The target is barstar.

Target sequence: MTNGSVPFKQVAIDASEIRDWPSFHAVFAKAFGFPDFYGRNMDAWIDSMTDLDDPSAGMSKVHSPPDGIVLVKVLNAKAFSKRCPEQYRALNDCSAFVNWRRLEQGSAPVLALSYHE

Starting nanobody: QVQLVESGGGLVQAGGSLRLSCTASGRTSDTVIVAWFRQAPGKERDRVSAITLGTGVTWYHDSVKGRFTISRDNAKNTVYLQMNSLKPEDTAVYYCAAYVYRPRYGGLLTPYWGQGTQVTVSS

Modelled complex:
């Protein structure tokens, strides 16, 4: 309901390419254009995603539109959740945490997930 | 539907310690974040700390960093707030909140709240 009028930028994540932690970070770094100094851990992932509305932060080449969000389209999500339960749980938890931390600071949520089997 | 019960509050002298517990019941498997809030008399409810249940990522308000520690025991559906070096300004009703993941909405929703536990720190 709330997303019917919210502008968004869509990014596709082909989760069939994710098999472990290194491939999780490689897939996201490629899709979002994280810089070479990206730490390849979930703390770094959270920091990069928290700044999706700030191109000057230099943490991503993908950015949310003004007053909008980045919609992450997760392809092959059912197989991903069975193959990589740890990475699947982290994606859910840490996406929610990005938005929670922003709301704590008076900022709008920046991120949403859409799972596709 | 998640129900939350806080416990462990009480009266303690400044410099003392308390451990709060937030025990969840009902449909708990979809909860992704548990957070502690506090509300002092005449003030708005403030965030204190939070933890992701699956990954254990923590957050602390600057006023409690180094003194409070949030932790989880998923087997007991319980989140703890260890409060050390307590100060009179920590006096408040402490609430826990559970944030449930709902795939249809793609993100966080309004939390489920506990009823609160009083913490009073005397000088």
């Amino acid at each position: 309901m709330t997303n019917g009028s919210v502008p968004f930028k869509q990014v596709a994540i082909d989760a069939s390419e994710i098999r472990d932690w290194p491939s999780f970070h490689a897939v996201f770094a490629k899709a979002f254009g994280f810089p070479d100094f990206y730490g390849r851990n979930m703390d770094a992932w959270i920091d990069s995603m928290t700044d999706l509305d700030d191109p000057s932060a230099g943490m991503s080449k993908v950015h949310s539109p003004p007053d909008g969000i980045v919609l992450v389209k997760v392809l092959n999500a059912k197989a991903f959740s069975k193959r990589c339960p740890e990475q699947y749980r982290a994606l859910n938890d840490c996406s929610a945490f990005v938005n929670w931390r922003r709301l704590e600071q008076g900022s709008a949520p920046v991120l949403a997930l859409s799972y596709h089997e | 539907q998640v129900q939350l019960v806080e416990s462990g509050g009480g009266l303690v002298q400044a410099g003392g310690s308390l451990r709060l517990s937030c025990t969840a019941s009902g449909r708990t498997s979809d909860t992704v974040i548990v957070a502690w809030f506090r509300q002092a008399p005449g003030k708005e409810r403030d965030r204190v700390s939070a933890i992701t249940l699956g990954t254990g990522v923590t957050w602390y308000h600057d006023s409690v960093k180094g003194r409070f520690t949030i932790s989880r025991d998923n087997a007991k559906n319980t989140v703890y707030l260890q409060m050390n070096s307590l100060k009179p300004e920590d006096t408040a009703v402490y609430y826990c909140a559970a944030y449930v993941y709902r795939p249809r909405y793609g993100g966080l929703l309004t939390p489920y709240w506990g009823q609160g536990t009083q913490v009073t720190v005397s000088s």

All structures and effects here come from comparing computer predictions, and none is measured. Numbering is sequential along each chain, with no antibody scheme applied.

## Trial 1: position 50

We begin with Ala50Trp, which is predicted to be strongly deleterious. In the starting design, our first reference, this CDR2 alanine rests against the target's Trp100. The variant cannot be placed reliably, probably because there is no room for so large a ring.

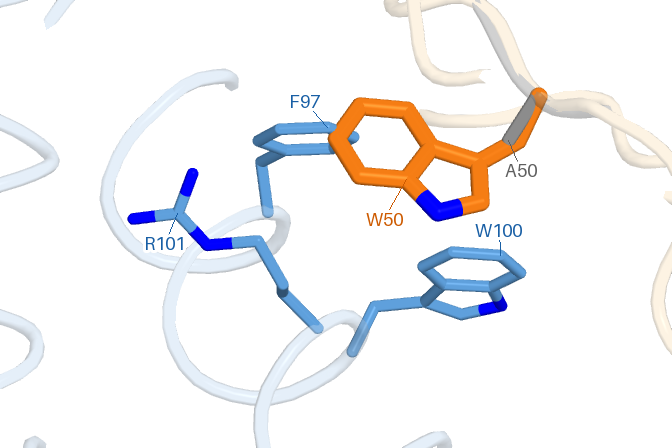
Ala50Trp, laid onto the earlier pose, near target Phe97, Trp100 and Arg101, with the old side chain gray, the new one orange and target residues blue. Here and below, any dashes link polar atoms that lie close in one sampled model; the text counts only contacts that most of the models share.

## Trial 2: position 54

With Gly54Ile, the modelled interaction gets much weaker. The CDR2 glycine hydrogen-bonds through its backbone to the target's Asp93, whereas the variant has no dependable pose. Branching so close to the backbone may strain this loop.

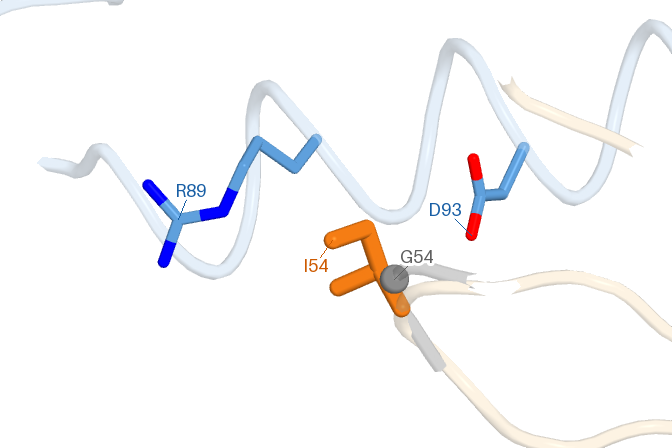
Gly54Ile with target Arg89 and Asp93.

## Trial 3: positions 52 and 106

Thr52Ile and Gly106Leu together are predicted to be neutral. In CDR2, residue 52 keeps the target's Phe97 but trades Asp93 for Cys94. In CDR3, Leu106 reaches target Tyr115, where glycine only brushed Leu111 to Leu113. The pose shifts, and hydrogen bonds form elsewhere while the one from binder Gly54 disappears, so gains and losses may cancel.

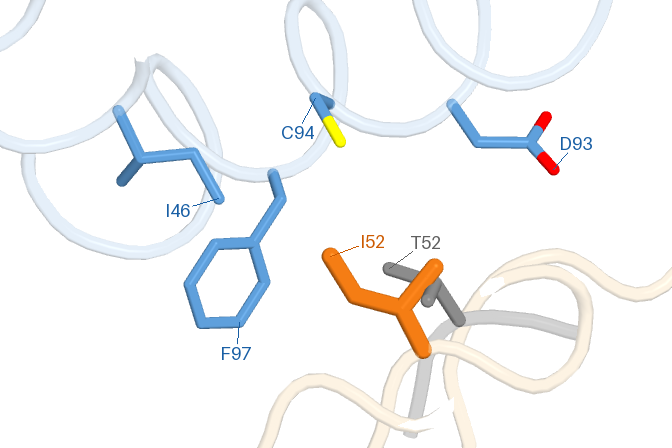
Thr52Ile with target Ile46, Asp93, Cys94 and Phe97.

## Trial 4: position 33

Ile33Val is predicted to weaken binding sharply. This CDR1 isoleucine lies against the target's Ala96, Phe97 and Trp100. Valine is just a methylene smaller, yet no convincing complex emerges, which suggests that this hydrophobic patch needs the full reach of isoleucine.

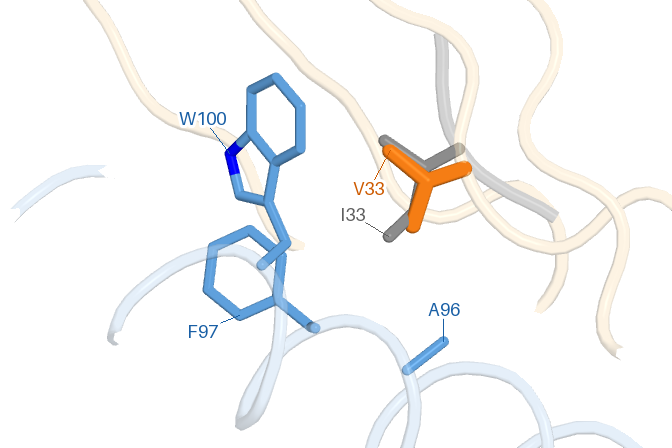
Ile33Val with target Ala96, Phe97 and Trp100.

## Trial 5: position 59

Next comes Trp59Arg, and the modelled interaction is far weaker. The CDR2 tryptophan covers the target's Phe97, Trp100 and Glu104; with arginine, the pose becomes uncertain. A flexible, charged chain is presumably a poor replacement for a broad ring on this largely aromatic surface.

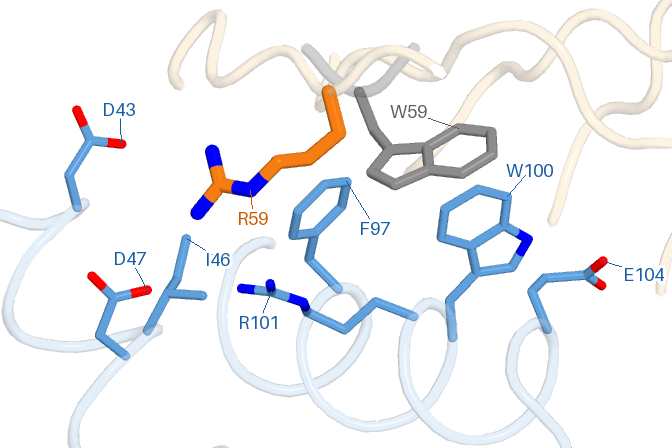
Trp59Arg with target residues including Phe97, Trp100, Arg101 and Glu104.

## Trial 6: position 106

Gly106Ala is predicted to make little difference. Glycine grazes the target's Leu111 to Leu113, and alanine just as lightly grazes Asn99 and Leu113. Binder Arg47 gains a hydrogen bond to the backbone of target Glu104, without evident benefit. The methyl group seems merely tolerated.

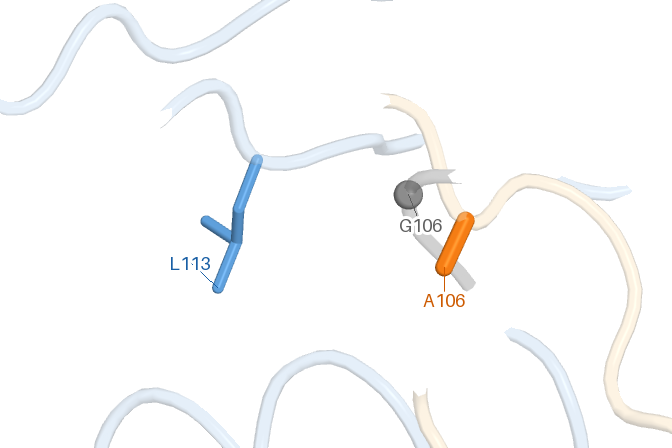
Gly106Ala with target Leu113.

## Trial 7: position 31

For Thr31Arg, the prediction is neutral. The CDR1 threonine skims the target's Arg89, and the arginine finds no lasting partner. Binder Asp30 gains a salt bridge to Arg89, but binder Gly54 loses its bond to Asp93. Position 31 itself appears peripheral.

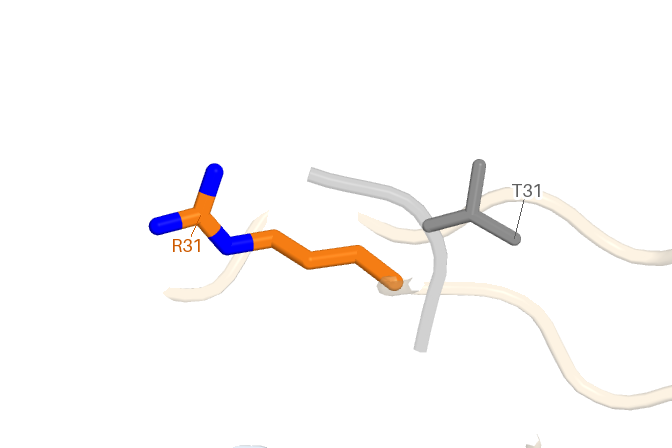
Thr31Arg, with no target residue close enough to be drawn.

## Trial 8: position 55

Thr55Asn is predicted to be highly deleterious. The CDR2 threonine sits against the target's Ala90 and Cys94, with its backbone bonded to Asp93. The variant finds no reliable placement, perhaps because a polar amide suits these small, nonpolar neighbours poorly.

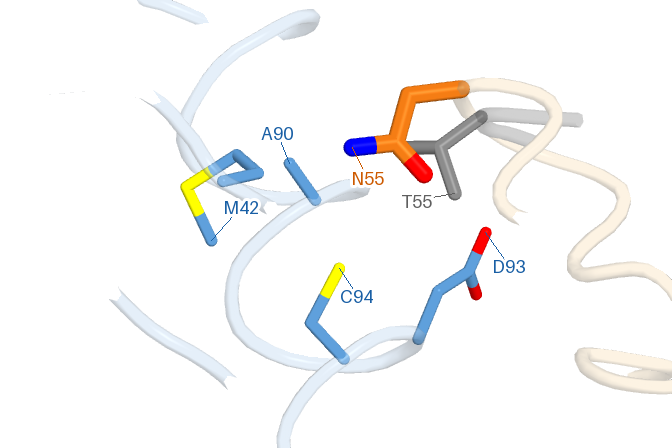
Thr55Asn with target Met42, Ala90, Asp93 and Cys94.

## Trial 9: position 57

Val57Ile is predicted to strengthen binding. Both CDR2 side chains touch the target's Ile46 and Phe97, so the larger one plausibly fills the same hydrophobic space better. In the binder's framework, Phe37 now meets target Glu104, and Arg47 leaves Trp100 and bonds to the Glu104 backbone. This variant becomes the reference.

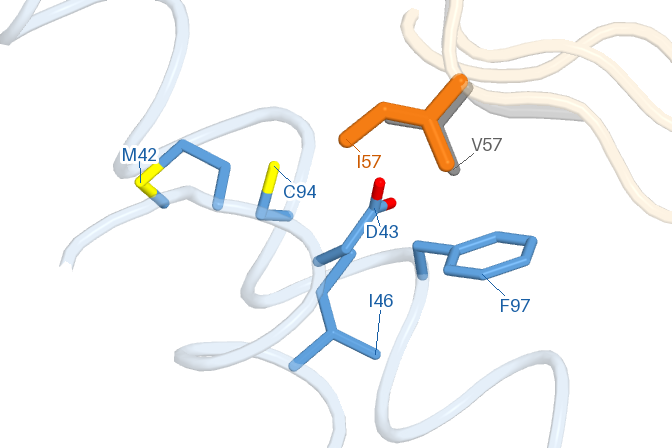
Val57Ile with target Met42, Asp43, Ile46, Cys94 and Phe97.

## Trial 10: position 59

With Trp59Thr, the modelled interaction gets weaker. Threonine still reaches the target's Phe97 and Trp100, but it offers much less surface than tryptophan. Taken with the arginine result, this suggests that the large aromatic ring matters.

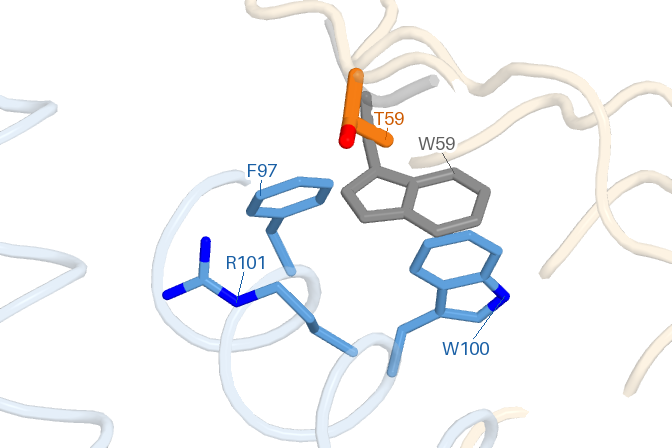
Trp59Thr with target Phe97, Trp100 and Arg101.

## Trial 11: positions 35 and 52

Ala35Val with Thr52Ala is predicted to weaken binding greatly. In the reference, CDR1 Ala35 touches the target's Trp100, and Thr52 touches Asp93 and Phe97. The variant has no trustworthy pose. Crowding at 35 or a gap at 52 could be responsible, and this trial cannot separate them.

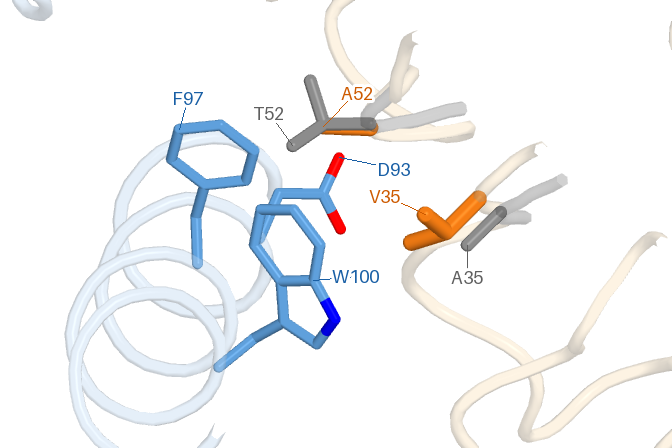
Thr52Ala and Ala35Val with target Asp93, Phe97 and Trp100.

## Trial 12: position 99

The substitution Tyr99Trp is predicted to be deleterious. The CDR3 tyrosine both leans on the target's Trp100 and hydrogen-bonds to it. Tryptophan keeps the contact but loses the bond, so the tyrosine's hydroxyl is probably worth more than extra ring area.

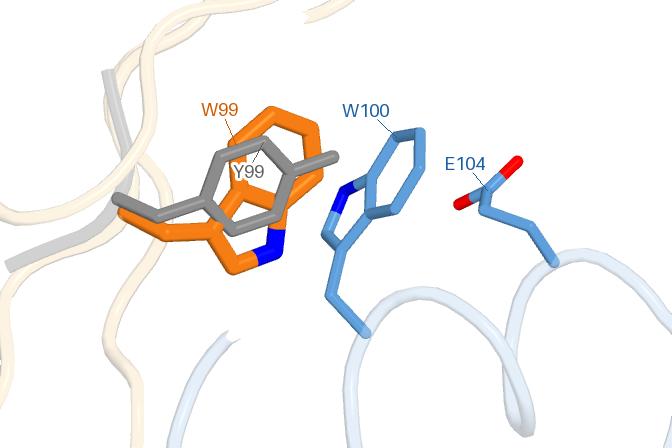
Tyr99Trp with target Trp100 and Glu104.

## Trial 13: positions 55 and 103

Thr55Val and Pro103Val together are predicted to be beneficial. Val55 keeps threonine's contacts with the target's Ala90 and Asp93, including the backbone bond, and adds Arg89. In CDR3, residue 103 loses its faint contact with target Leu113. Binder Thr52 gains a hydrogen bond to Asp93, while Ile33 slips off Phe97.

Valine preserves threonine's shape and is more hydrophobic, which may suit this site, though neither substitution is tested alone. We carry both into the new reference.

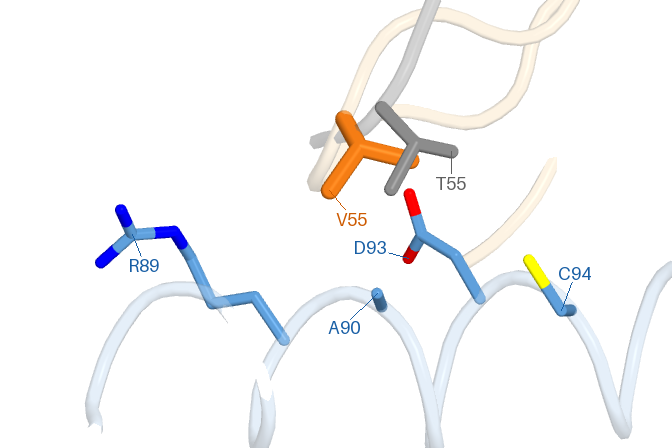
Thr55Val with target Arg89, Ala90, Asp93 and Cys94.

## Trial 14: position 52

The modelled interaction weakens drastically with Thr52Asn. Threonine now hydrogen-bonds to the target's Asp93 and lies against Phe97; asparagine yields no credible pose. Since isoleucine was tolerated in one paired trial and alanine was not in another, a beta-branched shape may matter more here than polarity.

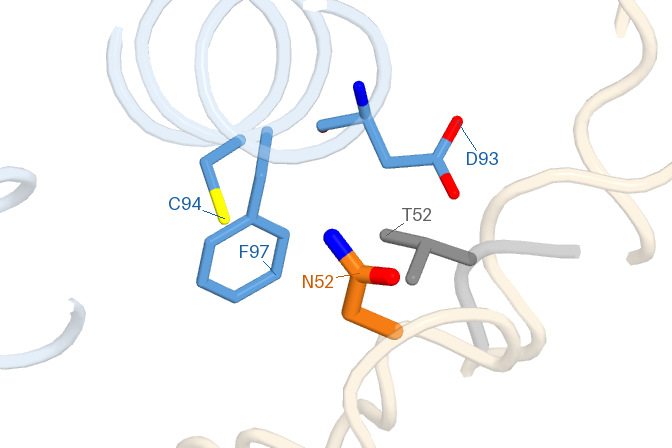
Thr52Asn with target Asp93, Cys94 and Phe97.

## Trial 15: positions 54 and 105

Combining Gly54Trp with Tyr105Asp is predicted to weaken binding. Trp54 keeps the backbone bond to the target's Asp93 and spreads over Glu86, Arg89 and Ala90, bonding to the Glu86 backbone too. However, Asp105 in CDR3 gives up tyrosine's contacts with target Leu71 and Ser114, and binder Thr52 loses its hydrogen bond. Either substitution could carry the cost, but a large residue can evidently fit at 54.

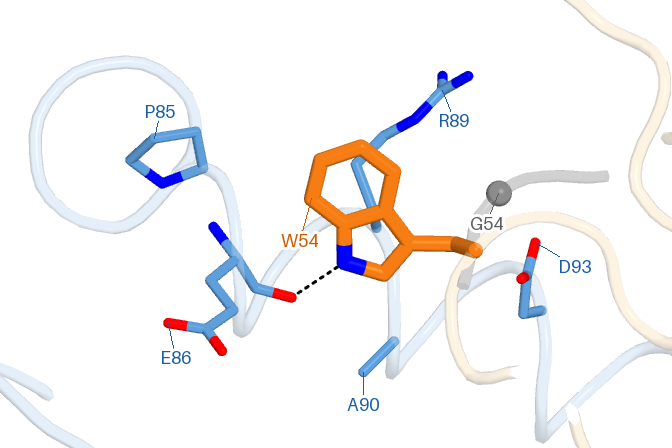
Gly54Trp with target Pro85, Glu86, Arg89, Ala90 and Asp93.

## Trial 16: position 32

Val32Pro leaves the modelled interaction essentially unchanged. Either CDR1 residue touches the target's Ala96, so a compact nonpolar side chain seems sufficient. Binder Ile33 regains target Phe97 and Leu108 meets Ala112, but the reference stays as it is.

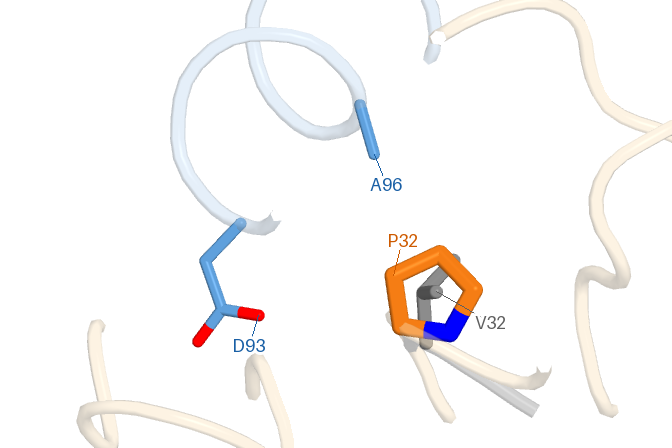
Val32Pro with target Asp93 and Ala96.

## Trial 17: positions 50 and 103

The pair Ala50Thr and Val103Ile is predicted to be deleterious. Thr50 touches the target's Trp100, as alanine does, and Ile103 reaches target Leu113, where valine has no stable contact. These contacts do not explain the loss. Crowding at 50 would agree with the first trial, but remains a guess.

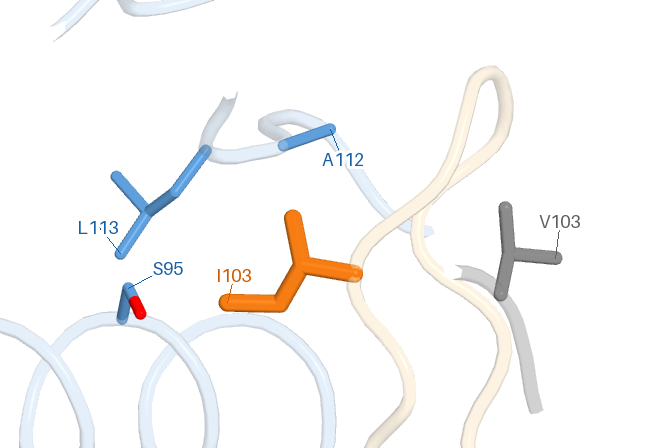
Val103Ile, with the old binder laid onto the new pose, near target Ser95, Ala112 and Leu113.

## Trial 18: position 101

Tyr101Thr is predicted to strengthen binding greatly. The CDR3 tyrosine touches the target's Ala96, while threonine makes no persistent contact. Further along the loop, binder Gly106 gains a backbone-to-backbone hydrogen bond with target Leu113, and Leu108 meets Ala112. Removing the ring probably lets CDR3 settle against this strand. This variant becomes the reference.

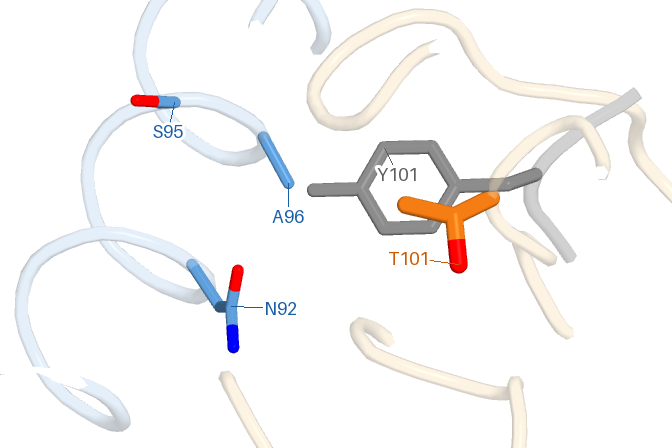
Tyr101Thr with target Asn92, Ser95 and Ala96.

## The resulting design

The best design overall carries Thr55Val, Val57Ile, Tyr101Thr and Pro103Val. Its interface is modelled with confidence, and its predicted binding is far stronger than at the start.

Final sequence: QVQLVESGGGLVQAGGSLRLSCTASGRTSDTVIVAWFRQAPGKERDRVSAITLGVGITWYHDSVKGRFTISRDNAKNTVYLQMNSLKPEDTAVYYCAAYVTRVRYGGLLTPYWGQGTQVTVSS

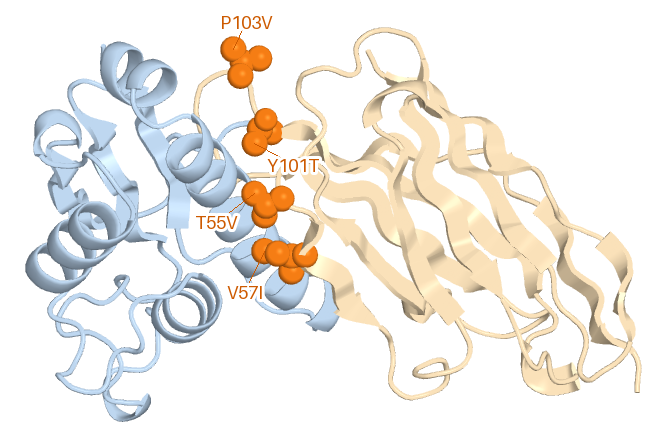
The whole final complex, with the target pale blue, the binder pale orange and side chains that differ from the start as orange spheres.

So what does barstar want? The predictions favor close hydrophobic cover of its helical Ala96, Phe97 and Trp100. The binder supplies this with isoleucines at 33 and 57, a broad aromatic ring at 59, small alanines at 35 and 50, and Tyr99, whose hydrogen bond ends up going to target Glu104.

Around the target's Asp93, they favor backbone hydrogen bonds from binder Gly54 and residue 55, with compact, beta-branched side chains at 52 and 55. In CDR3, they favor threonine over tyrosine at 101, with the loop's backbone bonding to target Leu113 and Asn99.

The predictions argue against shortening binder Ile33, replacing Trp59, putting tryptophan at 50 or 99, isoleucine at 54, or asparagine at 52 or 55. The substitutions at 31, 32 and 106 bring no predicted gain, and an added contact does not by itself make a better design.